Engineer: The target is small ribosomal subunit protein bS6 from Chloroflexota. The site covers a face and an edge of its β-sheet.

Target: MRDYELMLILHPDVDSERMTVVLDRIRRVISNSGGDIIEEENWGKKRLAFKIANQTDANYHIVSISMDPSLSAELENSLNLLDDVIRHMLVRQEEVAV

Starting minibinder: MSKEEYLKKLQKRLEEVEEKGDVDPFEPYVVGVGNKKQYVDKDEYKNLIKMWLKRLIEKLEEQ

Computed backbone of the complex, before any changes:
């Protein structure tokens, strides 16, 4: 089980109901091996520096997750199928001694 | 790695990304960047990396 940060760049028209659908899909994939969403932070609508999927704005949502590394490909594939997710970036977090 | 060492590493990387304009497409710990069958533009990738670094630095400073 490893910690990841998932940046979701969403269609600007995505609302709370459509966000819930995206998050539920993520949770469904990662829970198969005991993963879960640890934290989420909505950054709101932001102007893109360049167009993505013919949009000049996007909704940014950041999700901290705990996931078995073996599921990363399945998670990314699931995100690629969601029309509301125009880009994602999955980043593995470094283990930090505290 | 200590939190302080990691934080310094991230801050240095953010400065490099902001100042140089070049971004290594294989940043440490990036597992993937995706969309529906579109290539990721270099400028788009730079923006994503910058946003991720700022977010991570902010989280570490809050701990």
């Amino acid at each position: 089980m490893r910690d990841y940060e998932l940046m979701l760049i969403l269609h600007p028209d995505v609302d709370s109901e459509r966000m819930t659908v995206v998050l539920d899909r993520i949770r469904r994939v990662i829970s198969n091996s005991g993963g879960d969403i640890i934290e989420e932070e909505n950054w709101g609508k932001k102007r893109l520096a360049f167009k993505i999927a013919n949009q000049t704005d996007a909704n940014y949502h950041i999700v901290s997750i705990s996931m078995d590394p073996s599921l990363s490909a399945e998670l990314e594939n699931s995100l690629n199928l969601l029309d509301d997710v125009i880009r994602h970036m999955l980043v593995r977090q470094e283990e930090v001694a505290v | 790695m200590s939190k302080e060492e990691y934080l310094k590493k991230l801050q240095k990387r953010l400065e490099e990304v902001e100042e140089k304009g070049d971004v290594d497409p294989f940043e440490p710990y990036v597992v993937g960047v995706g969309n529906k069958k579109q290539y990721v533009d270099k400028d788009e990738y730079k923006n994503l990396i910058k946003m991720w670094l700022k977010r991570l630095i902010e989280k570490l400073e809050e701990q």

Analyst: All structures and binding changes here are computational predictions, not observations. Mutated residues belong to the binder, and the partners they touch to the target.

Engineer: What about phenylalanine in place of Glu44 and glutamate in place of Lys59? Glu44 meets Phe50 and Ile52 and pairs with Arg87, while Lys59 pairs with Glu39.

Analyst: The variant scores below its parent, the best design so far, with no reliable placement. Removing two salt bridges probably hurts.

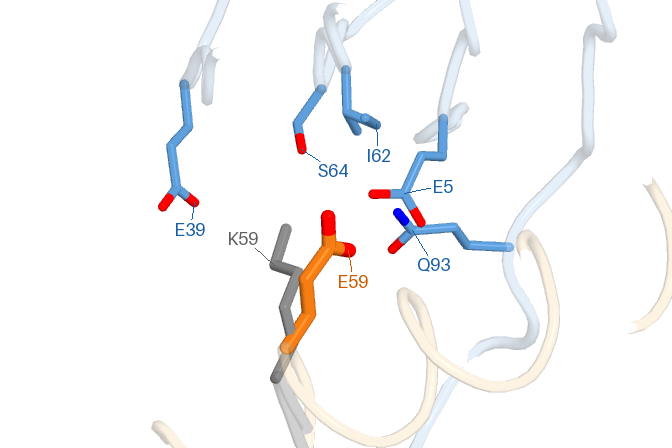
Glutamate in place of Lys59 near target Glu39, with the old side chain gray, the new orange and target residues blue. In every panel, a dashed line is a polar contact in that particular model; the discussion ignores those that don't recur across predictions.

Engineer: Leucine in place of Ser2, isoleucine in place of Val30 and methionine in place of Asn47? The originals graze Val96, Met89 and Phe50, respectively.

Analyst: It scores about level, so the parent stays. Ile30 meets Met89 and Met47 meets Phe50 and Ile52, but binder Ile49 loses Met89, perhaps cancelling the gains.

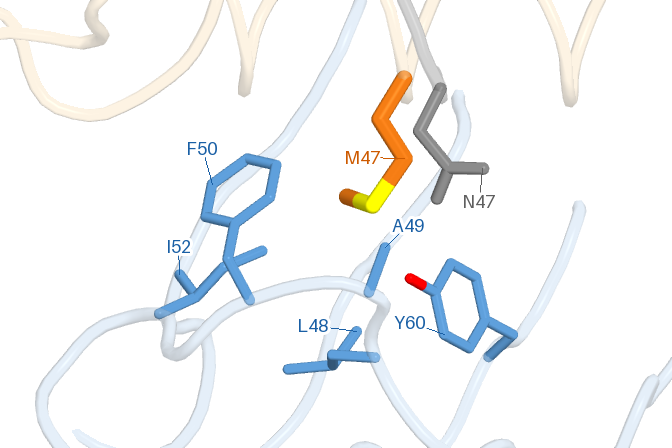
Methionine in place of Asn47, near target Phe50 and Ile52.

Engineer: Glutamate in place of Met1, whose backbone bonds to Ala97, with threonine in place of Glu44 and arginine in place of Lys59, both salt-bridging residues?

Analyst: The predicted effect is negative, and the pose uncertain. Losing the charge opposite target Arg87 may again contribute.

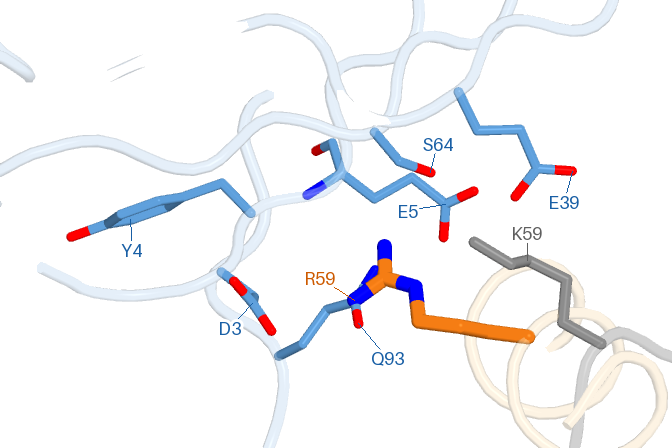
Arginine in place of Lys59, near target Glu5 and Glu39.

Engineer: Arginine in place of Met1, beside Ala97, and isoleucine in place of Val40, which brushes Arg87?

Analyst: These loop mutations are computed to be unfavorable. No dependable pose emerges to explain why.

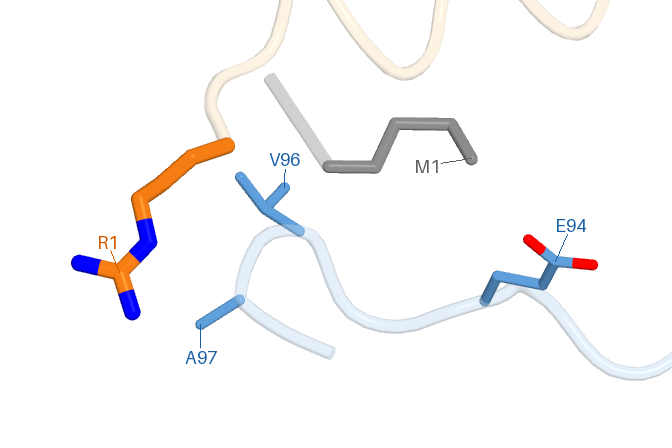
Arginine in place of Met1, near target Glu94 and Ala97.

Engineer: Isoleucine in place of strand residue Val33, which rests on Met89, and tyrosine in place of Gln38, which skims Ala53 and Arg87?

Analyst: That scores below the parent, without a convincing placement. The extra bulk may fit poorly.

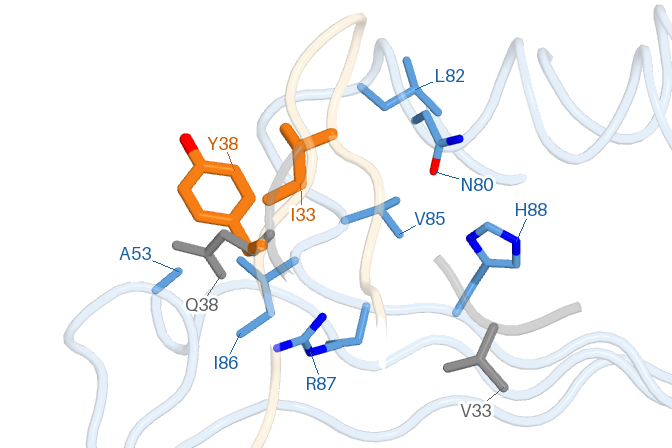
Isoleucine in place of Val33 and tyrosine in place of Gln38, near target Ala53 and Arg87.

Engineer: Methionine in place of Val31, isoleucine in place of Tyr39 and proline in place of Lys59? Val31 lies against Tyr4 and Leu90, Tyr39's backbone bonds to Arg87, and Lys59 pairs with Glu39.

Analyst: The predicted effect is negative, with the pose unresolved. Proline removes a positive charge and may distort the second helix.

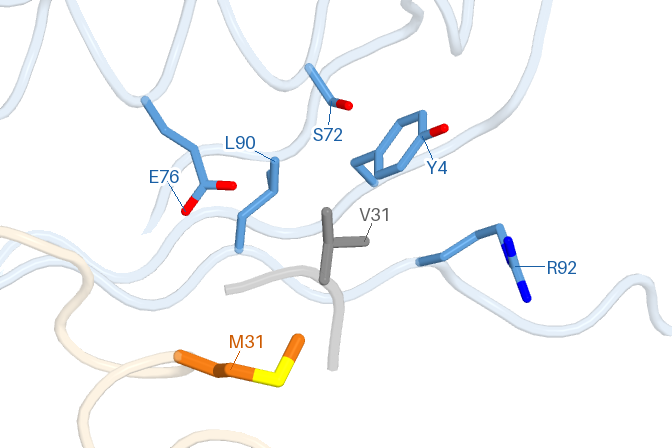
Methionine in place of Val31, near target Tyr4 and Leu90.

Engineer: Asparagine in place of Tyr29 and tryptophan in place of Arg55? Loop residue Tyr29 hydrogen-bonds to Arg92 and Glu94. Helical Arg55 pairs with Glu5 and Glu41 and touches Trp43.

Analyst: This scores above the parent and replaces it. Asn29 keeps those bonds and adds one to Arg92's backbone. Trp55 covers Glu5, Trp43 and Ile62 and hydrogen-bonds to Glu41. A broad ring with a donor may suit this partly greasy, partly acidic patch, though neither mutation is isolated.

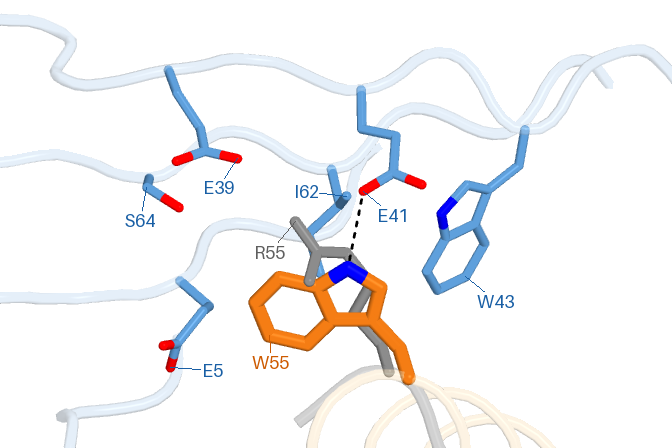
Tryptophan in place of Arg55, near target Glu41, Trp43 and Ile62.

Engineer: Leucine in place of Lys3, which grazes Val96 and Ala97, and threonine in place of Asp41, which has no lasting partner?

Analyst: It scores far below the parent and lacks a trustworthy pose. Such sparse contacts don't explain the drop.

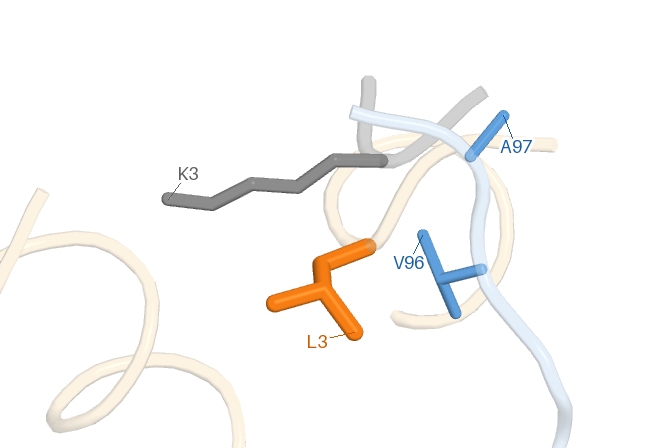
Leucine in place of Lys3, near target Val96 and Ala97.

Engineer: Asparagine in place of Val30, alanine in place of Gly32, arginine in place of Asn35 and methionine in place of Trp52? Val30 touches Met89, Gly32 bonds to Leu90, Asn35 bonds to Asn80 and Ile86, and Trp52 covers Met89 and Val91.

Analyst: The set is computed to be unfavorable. The binder shifts and Met52 meets Met7 and Val91, but those hydrogen bonds vanish, along with binder Asn29's. Disrupted strand pairing is a plausible cause.

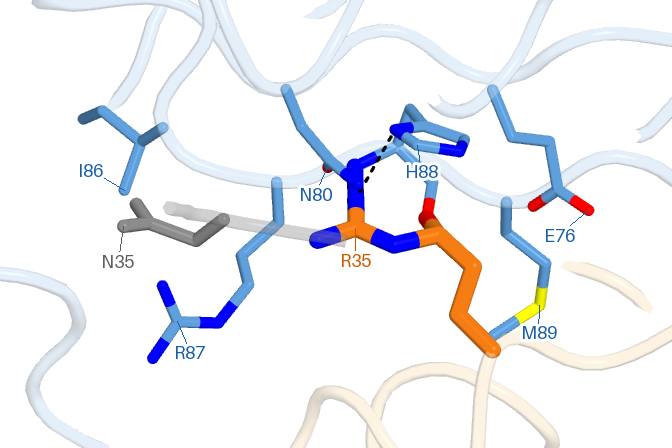
Arginine in place of Asn35, near target Asn80 and Ile86.

Engineer: Glutamate in place of Val31, against Tyr4 and Leu90, and tryptophan in place of Met51, against Trp43 and Tyr60?

Analyst: The predicted effect is strongly negative, and no placement is reliable. Burying a charge at position 31 could be costly, as could the larger ring.

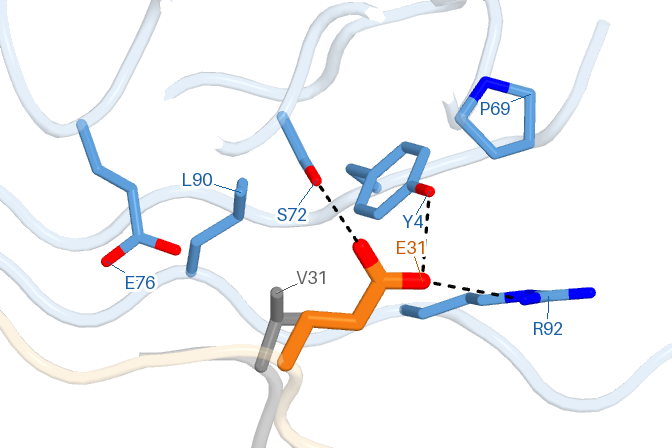
Glutamate in place of Val31, near target Tyr4 and Leu90.

Engineer: Glycine in place of both Asn35 and Gln38, phenylalanine in place of Met51 and tyrosine in place of Trp52? Asn35 contacts Asn80, Ile86 and Arg87, and Gln38 nothing steadily. Met51 touches Trp43 and Tyr60, while Trp52 touches Met89 and Val91.

Analyst: This is computed to be favorable and becomes the parent. Phe51 adds Ile52, while Tyr52 keeps its packing and hydrogen-bonds to Glu5. Gly35 retains the Asn80 bond, and Gly38 brushes Arg87. The rings may fit the sheet better, or the glycines ease a turn.

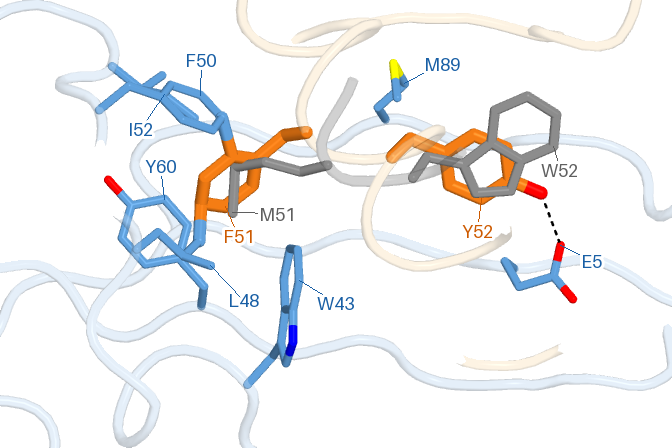
Phenylalanine in place of Met51 and tyrosine in place of Trp52, near target Glu5, Trp43 and Tyr60.

Engineer: Methionine in place of Leu48, which sits on Met7, Ile9 and Met89, and isoleucine in place of Lys54, just reaching Trp43?

Analyst: The predicted effect is positive, and both carry forward. Met48 additionally reaches Arg87, and Ile54 settles against Trp43, probably extending the helix's nonpolar cover.

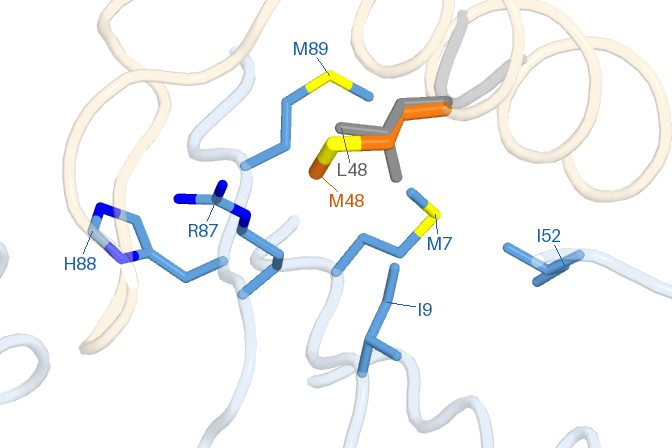
Methionine in place of Leu48, near target Met7, Ile9 and Met89.

Engineer: Leucine in place of Tyr6, alanine in place of Val40, valine in place of Ile49 and tyrosine in place of Phe51? In order, they contact Glu94 and Val96; Arg87; Met89; and Trp43 and Tyr60.

Analyst: That scores below the parent. The three smaller side chains hardly reach their partners and Tyr51 loses Trp43, suggesting that looser packing is responsible.

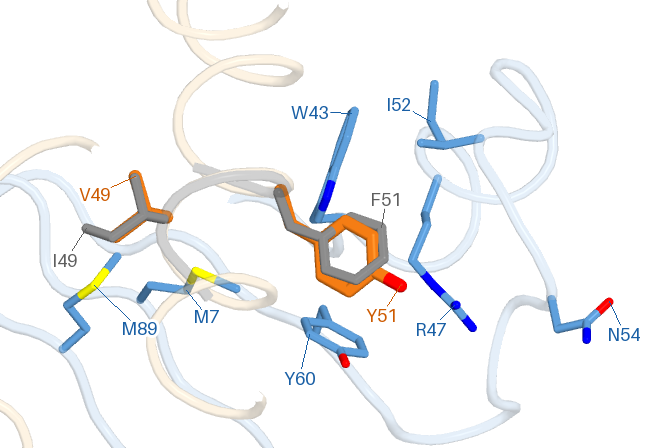
Tyrosine in place of Phe51 and valine in place of Ile49, near target Trp43, Tyr60 and Met89.

Engineer: Phenylalanine in place of Glu44, leucine in place of Met48 and arginine in place of Lys59? Glu44 pairs with Arg87, Met48 covers the Met7 patch, and Lys59 pairs with Glu39.

Analyst: Together they are computed to be unfavorable. Phe44 gains packing, including Ile9 and Ile52, and Arg59 keeps its bridge. Target Arg87, however, loses its salt bridge and its contact with binder position 48, which may outweigh that.

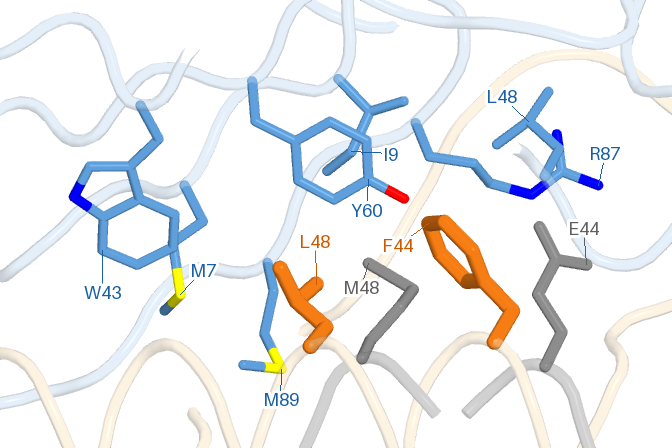
Leucine in place of Met48 and phenylalanine in place of Glu44, near target Ile9 and Arg87.

Engineer: Serine in place of Gly32, backbone-paired with Leu90, proline in place of Val40, against Arg87, and lysine in place of Leu56, which lacks a steady partner?

Analyst: The variant scores above the parent and takes over. Ser32 keeps the pairing and touches Glu76, Pro40 retains Arg87, and Lys56 forms a salt bridge with Glu5. Matching that acidic patch plausibly helps.

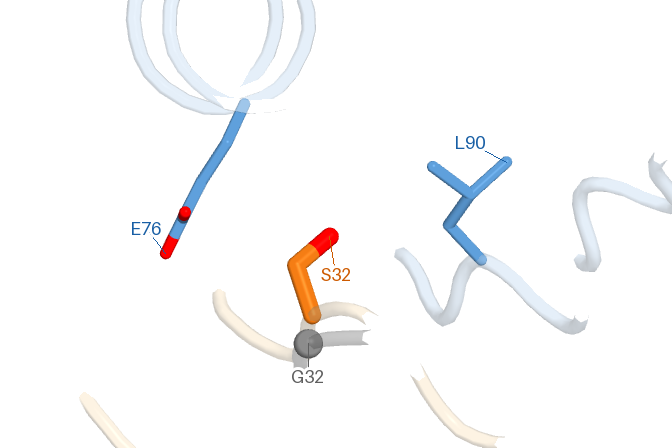
Serine in place of Gly32, near target Glu76 and Leu90.

Engineer: Alanine in place of Gly34, backbone-paired with His88, methionine in place of Lys37, grazing Arg87, and arginine in place of Lys56, paired with Glu5?

Analyst: It scores far below the parent. Both pairings persist and Met37 meets Ile52 and Ala53, but Arg56 packs less on Glu5 and binder Gly35 loses a bond to His88. Alanine may strain the backbone, though the contacts hardly explain so large a fall.

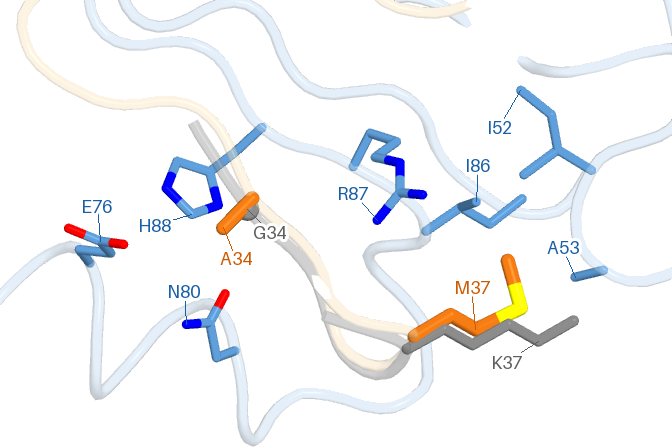
Alanine in place of Gly34 and methionine in place of Lys37, near target Ile52 and His88.

Engineer: Which design is best overall?

Analyst: The variant that adds Ser32, Pro40 and Lys56, inheriting Asn29, Gly35, Gly38, Met48, Phe51, Tyr52, Ile54 and Trp55. It scores far above the start, with a confidently predicted interface.

Its sequence: MSKEEYLKKLQKRLEEVEEKGDVDPFEPNVVSVGGKKGYPDKDEYKNMIKFYLIWKIEKLEEQ

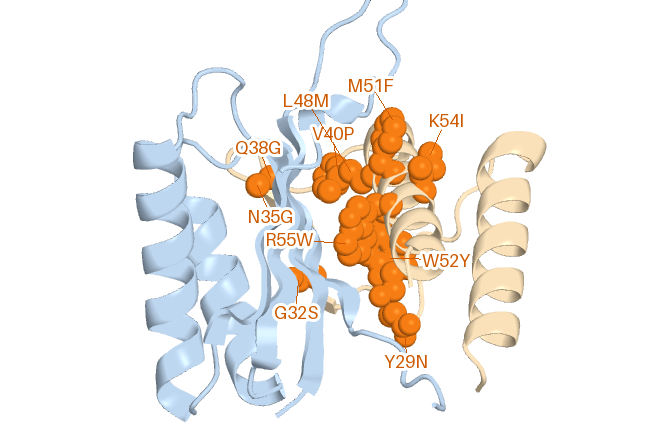
The final complex, with the target pale blue, the binder pale orange and mutated side chains as orange spheres.

Engineer: What does this target want from a binder?

Analyst: Mutations come in groups, so individual preferences are inferences. The predictions favor binder residues 29 to 35 hydrogen-bonding along target His88, Leu90 and Arg92, with nonpolar Val31 and small residues at 32, 34 and 35.

On the second helix, they favor methionine at 48 over target Met7, Ile9 and Met89, and hydrophobic side chains at 51 and 54 against Trp43. Rings that donate hydrogen bonds suit 52 and 55. Around these, binder Glu44 complements target Arg87, while lysines at 56 and 59 meet target Glu5, Glu39 and Glu41.

They disfavor variants that remove the charge at 44, put a charge at 31, disturb the strand pairing or trim several packing side chains together.